Engineer: The target is a hemerythrin-like domain-containing protein from Neisseriaceae.

Target sequence: MKPLKRHPTLVPLSQEHHHTLALCTRILREPNANHQTDITAHFIDLEKHFLKEETLFAPLWDKLPDATLRQRFEHEHATLRQLFREAQFDDAQWNQTFATLLRDHARFEERELFEALAKYALPPIQAA

Starting minibinder: MTEEEALEAIERFRDEIFEAEDRVIALAAKGEASGEFIKELYEIVERLYKILSAPLAFYYGQSENVSEEEFEAFDRELEKIERLLDAQ

Here is the predicted structure of the unmutated complex.
């Protein structure tokens, strides 16, 4: 087994982020287009993704020295859920707001949150 | 290419996509470039994400194979978008 840079517990979530980021790029390339089919299909998987993260991280938050990570995580999940509930698939501003926040959220988790979880909250990776 | 070289390249490629995308975002926010040019830049970013899919599967231990062709394709698209952005 070759070593992994991403903590094994987080790997499936990082793979899901890659697909999310690709979708966000497609939306931002054509913000005036209607992306309803792609967004609706993706959001089914995204809601499952959010629930996995919320469940997994719930016992871990108190181990992080930076409480703002939890605050941002919870706020952005709530905002993304609200944006989808109020979706306006024909509105370029809605498309830009949704895709921008979703992209920035996925990048926040990859760059900041997952690194902090691996460093402070998740068990050390053992060599195989 | 060695396994260690492949892993290091994939890690760099992910950072390179994020940096290139940040530059496209900043350029679009200025409002000075044409919409058609911004669309072209985002099209390249989308291709970078697609090309990196299989190398990332290898990086995360979900695939045993790595292809130099994919690394070369990534480098070509990255060089293209960097040249377009640098000309701004």
């Amino acid at each position: 087994m070759k070593p992994l840079k991403r903590h094994p517990t987080l790997v499936p979530l990082s793979q899901e982020h890659h697909h999310t980021l690709a979708l966000c790029t497609r939306i931002l390339r054509e913000p005036n287009a209607n992306h309803q089919t792609d967004i609706t299909a993706h959001f089914i998987d995204l809601e499952k993704h959010f629930l996995k993260e919320e469940t997994l991280f719930a016992p871990l938050w108190d181990k992080l020295p930076d409480a703002t990570l939890r605050q941002r995580f919870e706020h952005e999940h709530a905002t993304l859920r609200q944006l989808f509930r109020e979706a306006q698939f024909d509105d370029a501003q809605w498309n830009q707001t949704f895709a921008t926040l979703l992209r920035d959220h996925a990048r926040f988790e990859e760059r900041e949150l997952f690194e902090a979880l691996a460093k402070y909250a998740l068990p050390p990776i053992q060599a195989a | 290419m060695t396994e260690e070289e492949a892993l290091e390249a994939i890690e760099r490629f992910r950072d390179e996509i994020f940096e290139a995308e940040d530059r496209v975002i900043a350029l679009a926010a200025k409002g000075e470039a044409s919409g058609e040019f911004i669309k072209e830049l985002y099209e390249i970013v989308e291709r970078l994400y697609k090309i990196l899919s299989a190398p990332l599967a290898f990086y995360y231990g979900q695939s045993e194979n790595v292809s130099e062709e994919e690394f070369e394709a990534f480098d070509r698209e990255l060089e293209k978008i960097e040249r377009l952005l640098d000309a701004q």

Analyst: Every structure and binding outcome here is predicted from a modelled interface, not measured.

Engineer: The first step is F18->L + A20->V + S53->D. Binder F18 lies against target L21, R107 and R111, A20 has no steady contact, and S53 grazes target H18. What happens?

Analyst: Predicted affinity is lower, so the start remains the baseline. D53 hydrogen-bonds to target H18, but L18 reaches only target R103 and R107. Lost packing may outweigh the new bond.

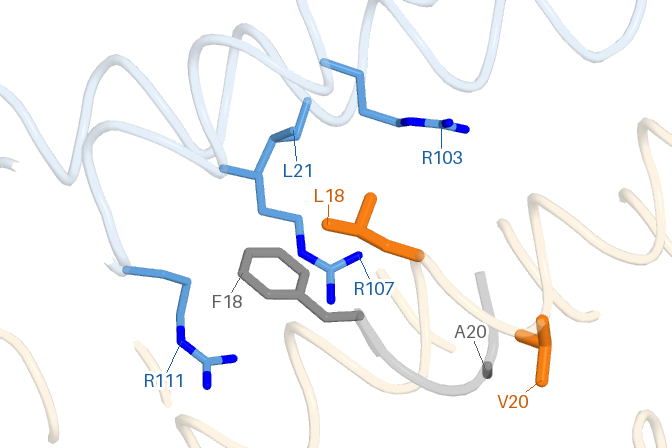
F18->L and A20->V with target L21, R103, R107 and R111; old side chains are gray, new ones orange and target residues blue. Dashes in these pictures mark polar contacts in a single prediction; the text follows the consensus of the predictions, so the two can differ.

Engineer: And D22->L + Y49->H? Binder D22 forms a salt bridge with target R107, while Y49 rests on target H18, L21 and A22.

Analyst: Computed binding goes down sharply, and the binder has no reliable placement. Losing the charge pair, the larger ring or both could be responsible.

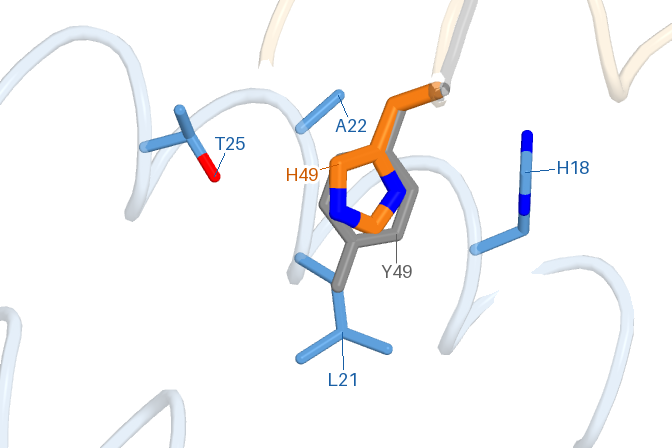
Y49->H, overlaid on the earlier pose, with target H18, L21, A22 and T25.

Engineer: What about R14->N + K39->W + Y42->W? Binder R14 pairs with target E110 near target R6, K39 meets target R29 and E30, and Y42 covers target L28 and R29.

Analyst: Predicted affinity is far lower, with no dependable pose. Two salt bridges lose their binder partners, and the tryptophans may be too bulky.

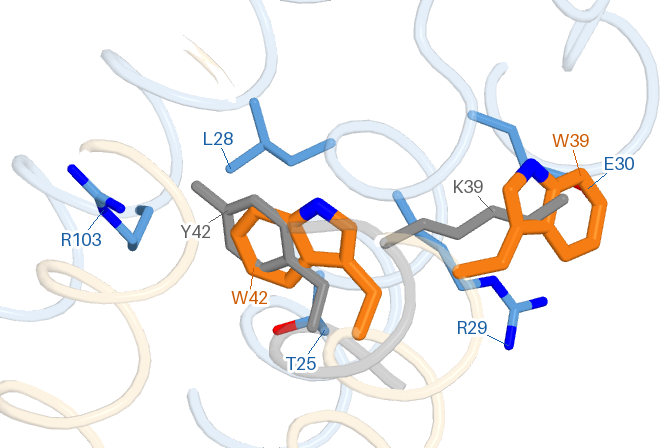
Y42->W and K39->W with target T25, L28, R29, E30 and R103.

Engineer: E3->Q changes a residue early in the binder's first helix that touches target K2. How does it fare?

Analyst: Computed binding goes down steeply, leaving the pose uncertain. Glutamine is similar in size but neutral, so attraction to this basic stretch may matter.

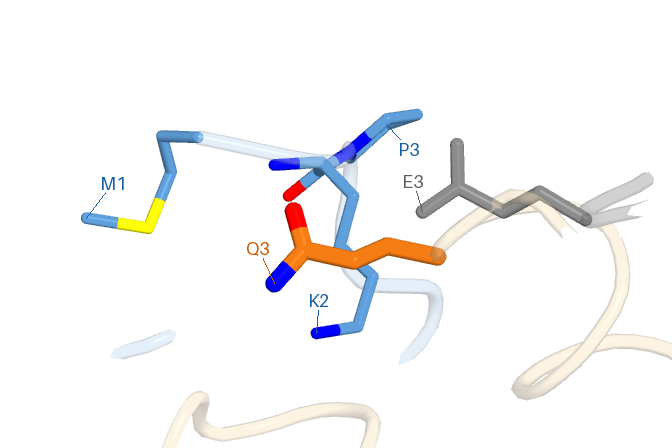
E3->Q, overlaid on the earlier pose, with target M1, K2 and P3.

Engineer: E11->Y replaces the binder glutamate that forms a salt bridge with target K5. What follows?

Analyst: Predicted affinity is much lower, and no convincing complex emerges. Tyrosine can lie along a lysine, but probably cannot replace the charge attraction.

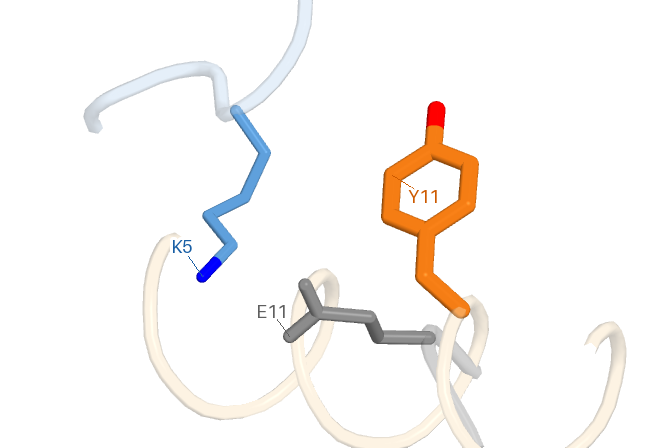
E11->Y, overlaid on the earlier pose, with target K5.

Engineer: And Y49->R, on the binder's second helix, where the ring contacts target H18, L21 and A22?

Analyst: Computed binding goes far down, without a trustworthy pose. That partly nonpolar patch likely suits an aromatic ring better than a flexible, charged chain.

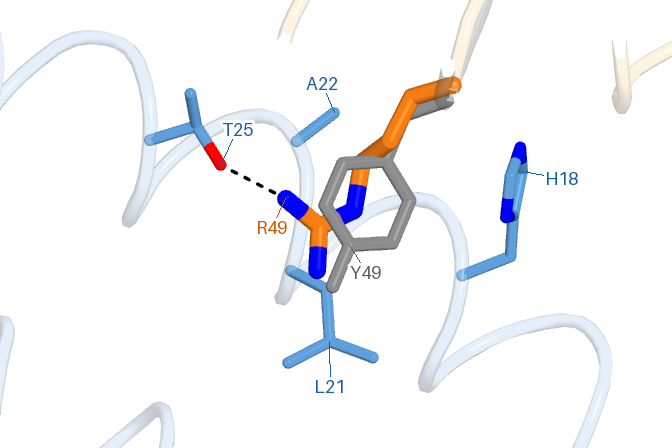
Y49->R with target H18, L21, A22 and T25.

Engineer: Next is Y42->I + Y60->G. Binder Y42 sits on target L28 and R29, and Y60 spans target R6, V11, S14 and Q15.

Analyst: Predicted affinity is far lower, and the placement is unresolved. Glycine removes a broad packing surface and may loosen the helix, though isoleucine could also contribute.

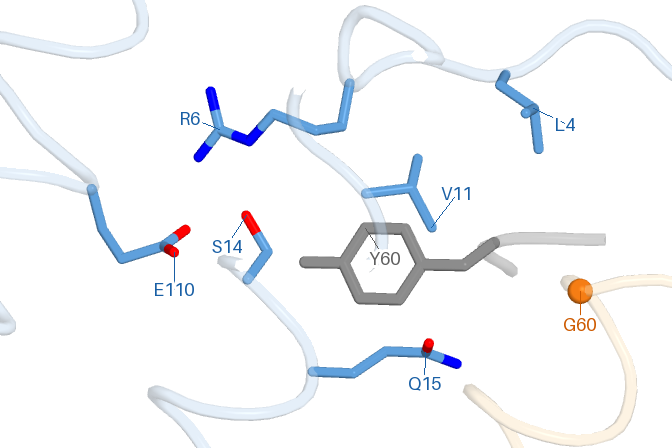
Y60->G, overlaid on the earlier pose, with target L4, R6, V11, S14, Q15 and E110.

Engineer: What of F18->D + Y42->F + E43->D? Binder F18 touches target L21, R107 and R111, Y42 touches target L28 and R29, and E43 pairs with that arginine.

Analyst: Computed binding goes up, making this the baseline. D18 forms salt bridges with target R107 and R111, F42 lies on target T25 and R29, and D43 keeps the bridge to R29. An acid between two arginines is a plausible gain, but no mutation is isolated.

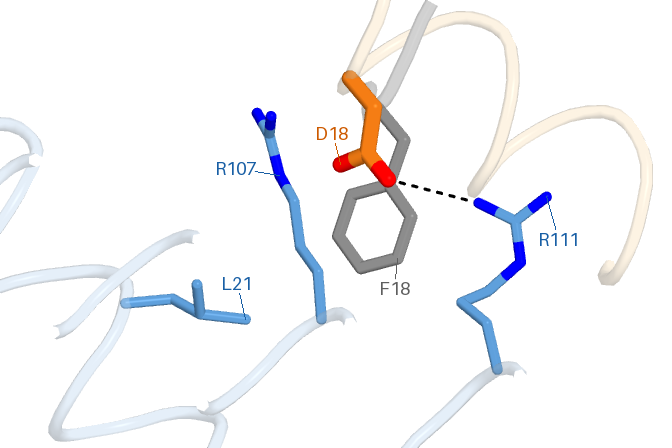
F18->D with target L21, R107 and R111.

Engineer: From there, Q62->F changes a binder loop residue that hydrogen-bonds to target Q15. The result?

Analyst: Predicted affinity is much lower, with no reliable pose. Phenylalanine's side chain cannot make that bond and may fit this polar spot poorly.

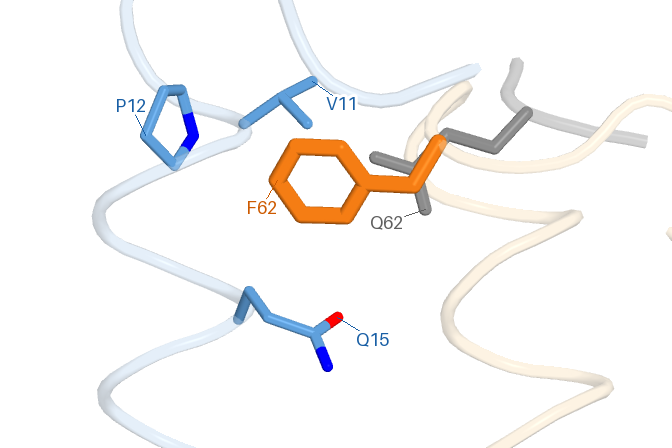
Q62->F with target V11, P12 and Q15.

Engineer: How about L7->R + F42->I + Q62->F? Binder L7 touches target P3 and K5, F42 touches target T25 and R29, and Q62 bonds to target Q15.

Analyst: Computed binding goes down heavily, and the arrangement is uncertain. Q62->F does that alone, so any added harm, such as R7 repelling target K5, is conjecture.

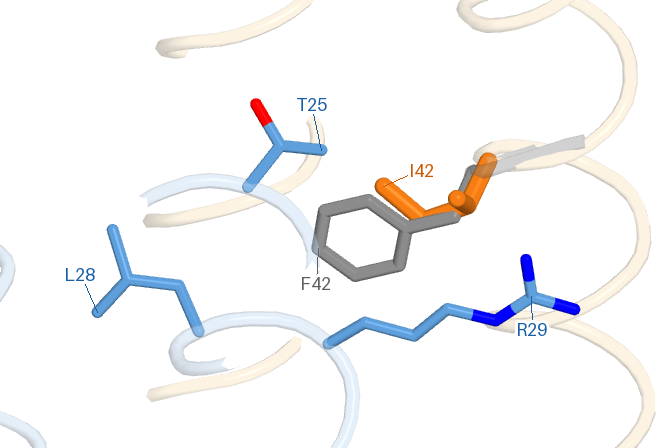
F42->I, overlaid on the earlier pose, with target T25, L28 and R29.

Engineer: Then Y59->R + Q62->D? Binder Y59 lies along target K5 and R6, with a backbone hydrogen bond to the latter, and Q62 bonds to target Q15.

Analyst: Predicted affinity is far lower, and the binder finds no clear position. Arginine beside two basic residues may be repelled, and the shorter aspartate may miss its partner.

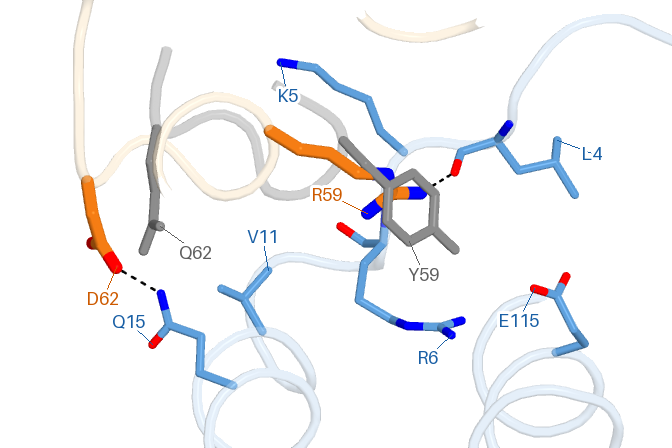
Y59->R and Q62->D with target L4, K5, R6, V11, Q15 and E115.

Engineer: The next step is D15->S + F42->Y + D43->E. Binder D15 pairs with target R111, F42 contacts target T25 and R29, and D43 pairs with target R29.

Analyst: Computed binding goes down a long way. S15 has no steady contact, Y42 rests on target L28 and R29, and E43 touches R29 without a salt bridge. Binder D18 also loses target R107, so disrupted charge pairing is a likely cause.

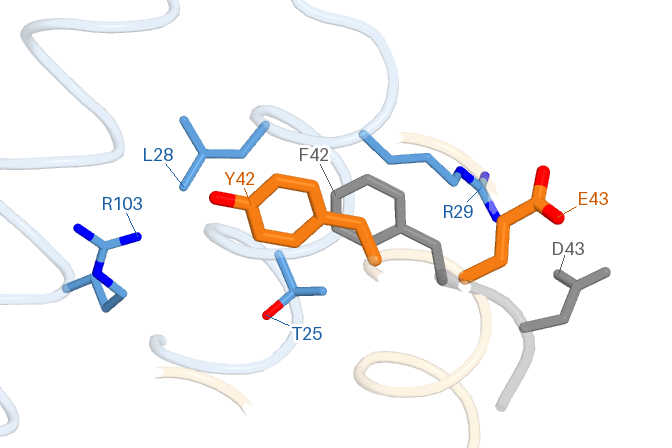
F42->Y and D43->E with target T25, L28, R29 and R103.

Engineer: And K39->D + F42->D + Y60->E? Binder K39 pairs with target E30, F42 covers target T25 and R29, and Y60 covers target R6, V11, S14 and Q15.

Analyst: Predicted affinity is much lower, with no credible pose. Even on this basic surface, acids probably cannot replace two packing rings, and D39 may repel target E30.

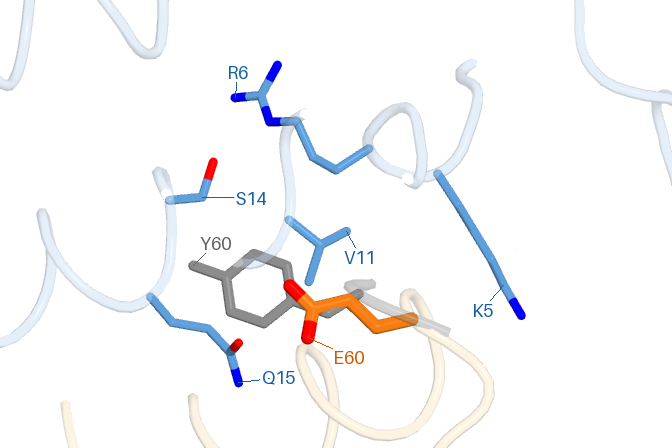
Y60->E, overlaid on the earlier pose, with target K5, R6, V11, S14 and Q15.

Engineer: D15->E lengthens the binder acid that pairs with target R111. What does that do?

Analyst: Computed binding goes down sharply, and the pose becomes unreliable. The charge is unchanged, so reach may matter, though the contacts don't explain so large a drop.

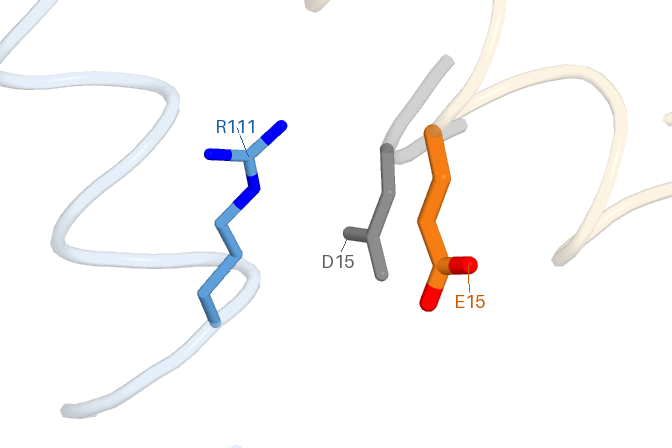
D15->E with target R111.

Engineer: What about E46->H, where the binder's glutamate forms a salt bridge with target R29?

Analyst: Predicted affinity is far lower, without a well-defined complex. Histidine is mostly neutral and presumably holds the arginine less well.

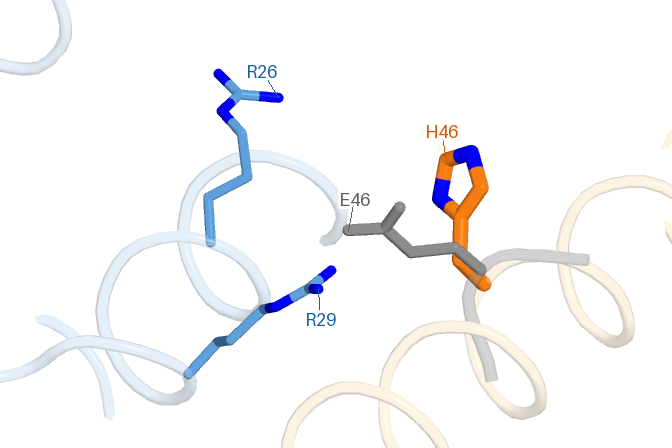
E46->H, overlaid on the earlier pose, with target R26 and R29.

Engineer: Next comes K39->V + L56->D. Binder K39 pairs with target E30, and L56 leans on target H18.

Analyst: Computed binding goes down steeply, leaving no dependable placement. Valine gives up a salt bridge and aspartate puts charge at a packing contact; either could be costly.

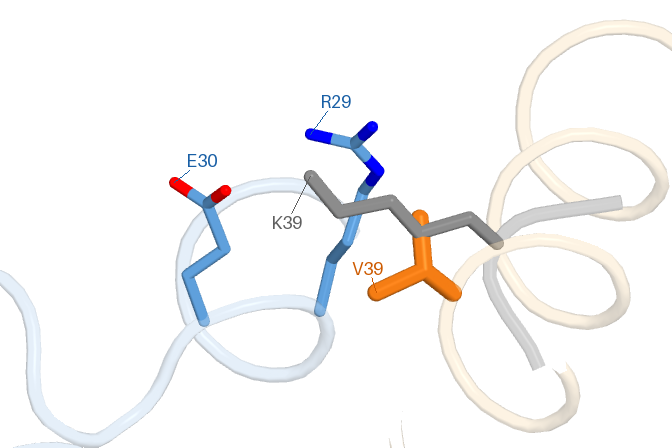
K39->V with target R29 and E30.

Engineer: And R12->Q, at a position on the binder's first helix with no steady target contact?

Analyst: Predicted affinity is higher, and this becomes the baseline. Q12 has no steady contact either, though elsewhere binder I25, K39 and E46 gain packing against target R103, E30 and T25, respectively. Direct contacts don't explain the result; less positive charge may suit this basic surface.

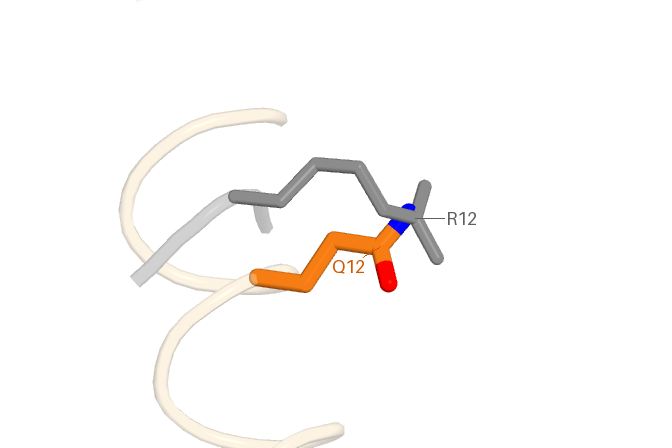
R12->Q, with no target residue close enough to draw.

Engineer: How does A28->R + D43->L fare? Binder A28 has no steady contact, while D43 both touches target R29 and pairs with its charge.

Analyst: Computed binding goes up, so both mutations join the baseline. Binder R28 hydrogen-bonds to the backbone of target L28, and binder L43 and E46 lie against target R29. The added bond and packing may outweigh the lost salt bridge, but neither mutation appears alone.

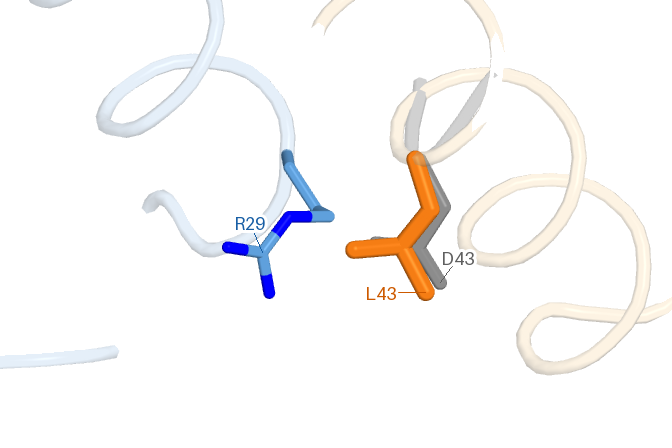
D43->L with target R29.

Engineer: What about D18->L + E21->Q + Y60->Q? Binder D18 pairs with target R107 and R111, E21 engages target T25 and R107, and Y60 spans target R6, V11, S14 and Q15.

Analyst: Predicted affinity is much lower, and the pose shifts. L18 meets target L21, R103 and R107, Q21 hydrogen-bonds to target T25 and R103, and Q60 only brushes target Q15. These contacts apparently cannot make up for two acids and a ring.

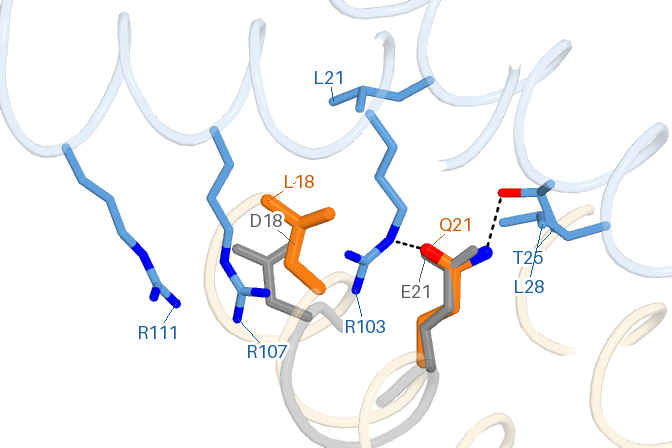
E21->Q and D18->L with target L21, T25, L28, R103, R107 and R111.

Engineer: Which design is best overall?

Analyst: The one carrying R12->Q + F18->D + A28->R + Y42->F + E43->L. Its predicted affinity is far higher than the start's, and its interface is modelled with confidence.

Final sequence: MTEEEALEAIEQFRDEIDEAEDRVIALRAKGEASGEFIKELFLIVERLYKILSAPLAFYYGQSENVSEEEFEAFDRELEKIERLLDAQ

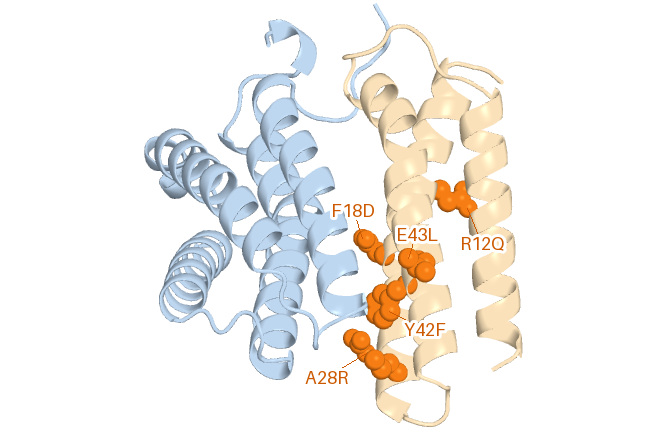
The final complex, with the target pale blue, the binder pale orange and side chains that differ from the start as orange spheres.

Engineer: So what does this target want from a binder?

Analyst: The predictions favor an acidic first helix, with binder D18, E21 and D22 facing target R107, and D18 also reaching target R111. They favor keeping binder E3, E11 and D15, with glutamine over arginine at 12.

Along the second helix they favor rings and nonpolar packing: Y49 on target H18, L21 and A22, L56 on target H18, Y59 on target K5, and Y60 across target R6, V11, S14 and Q15. Around target R29, the preferred binder combination is F42, L43 and an acidic E46, with R28 bonding to the target backbone nearby.

They disfavor trading those rings for small or charged side chains, neutralizing binder E46, or putting phenylalanine in place of loop residue Q62. New positive charge near target K5 and R6 also looks unfavorable, though preferences drawn from combined mutations are less certain than those from single ones.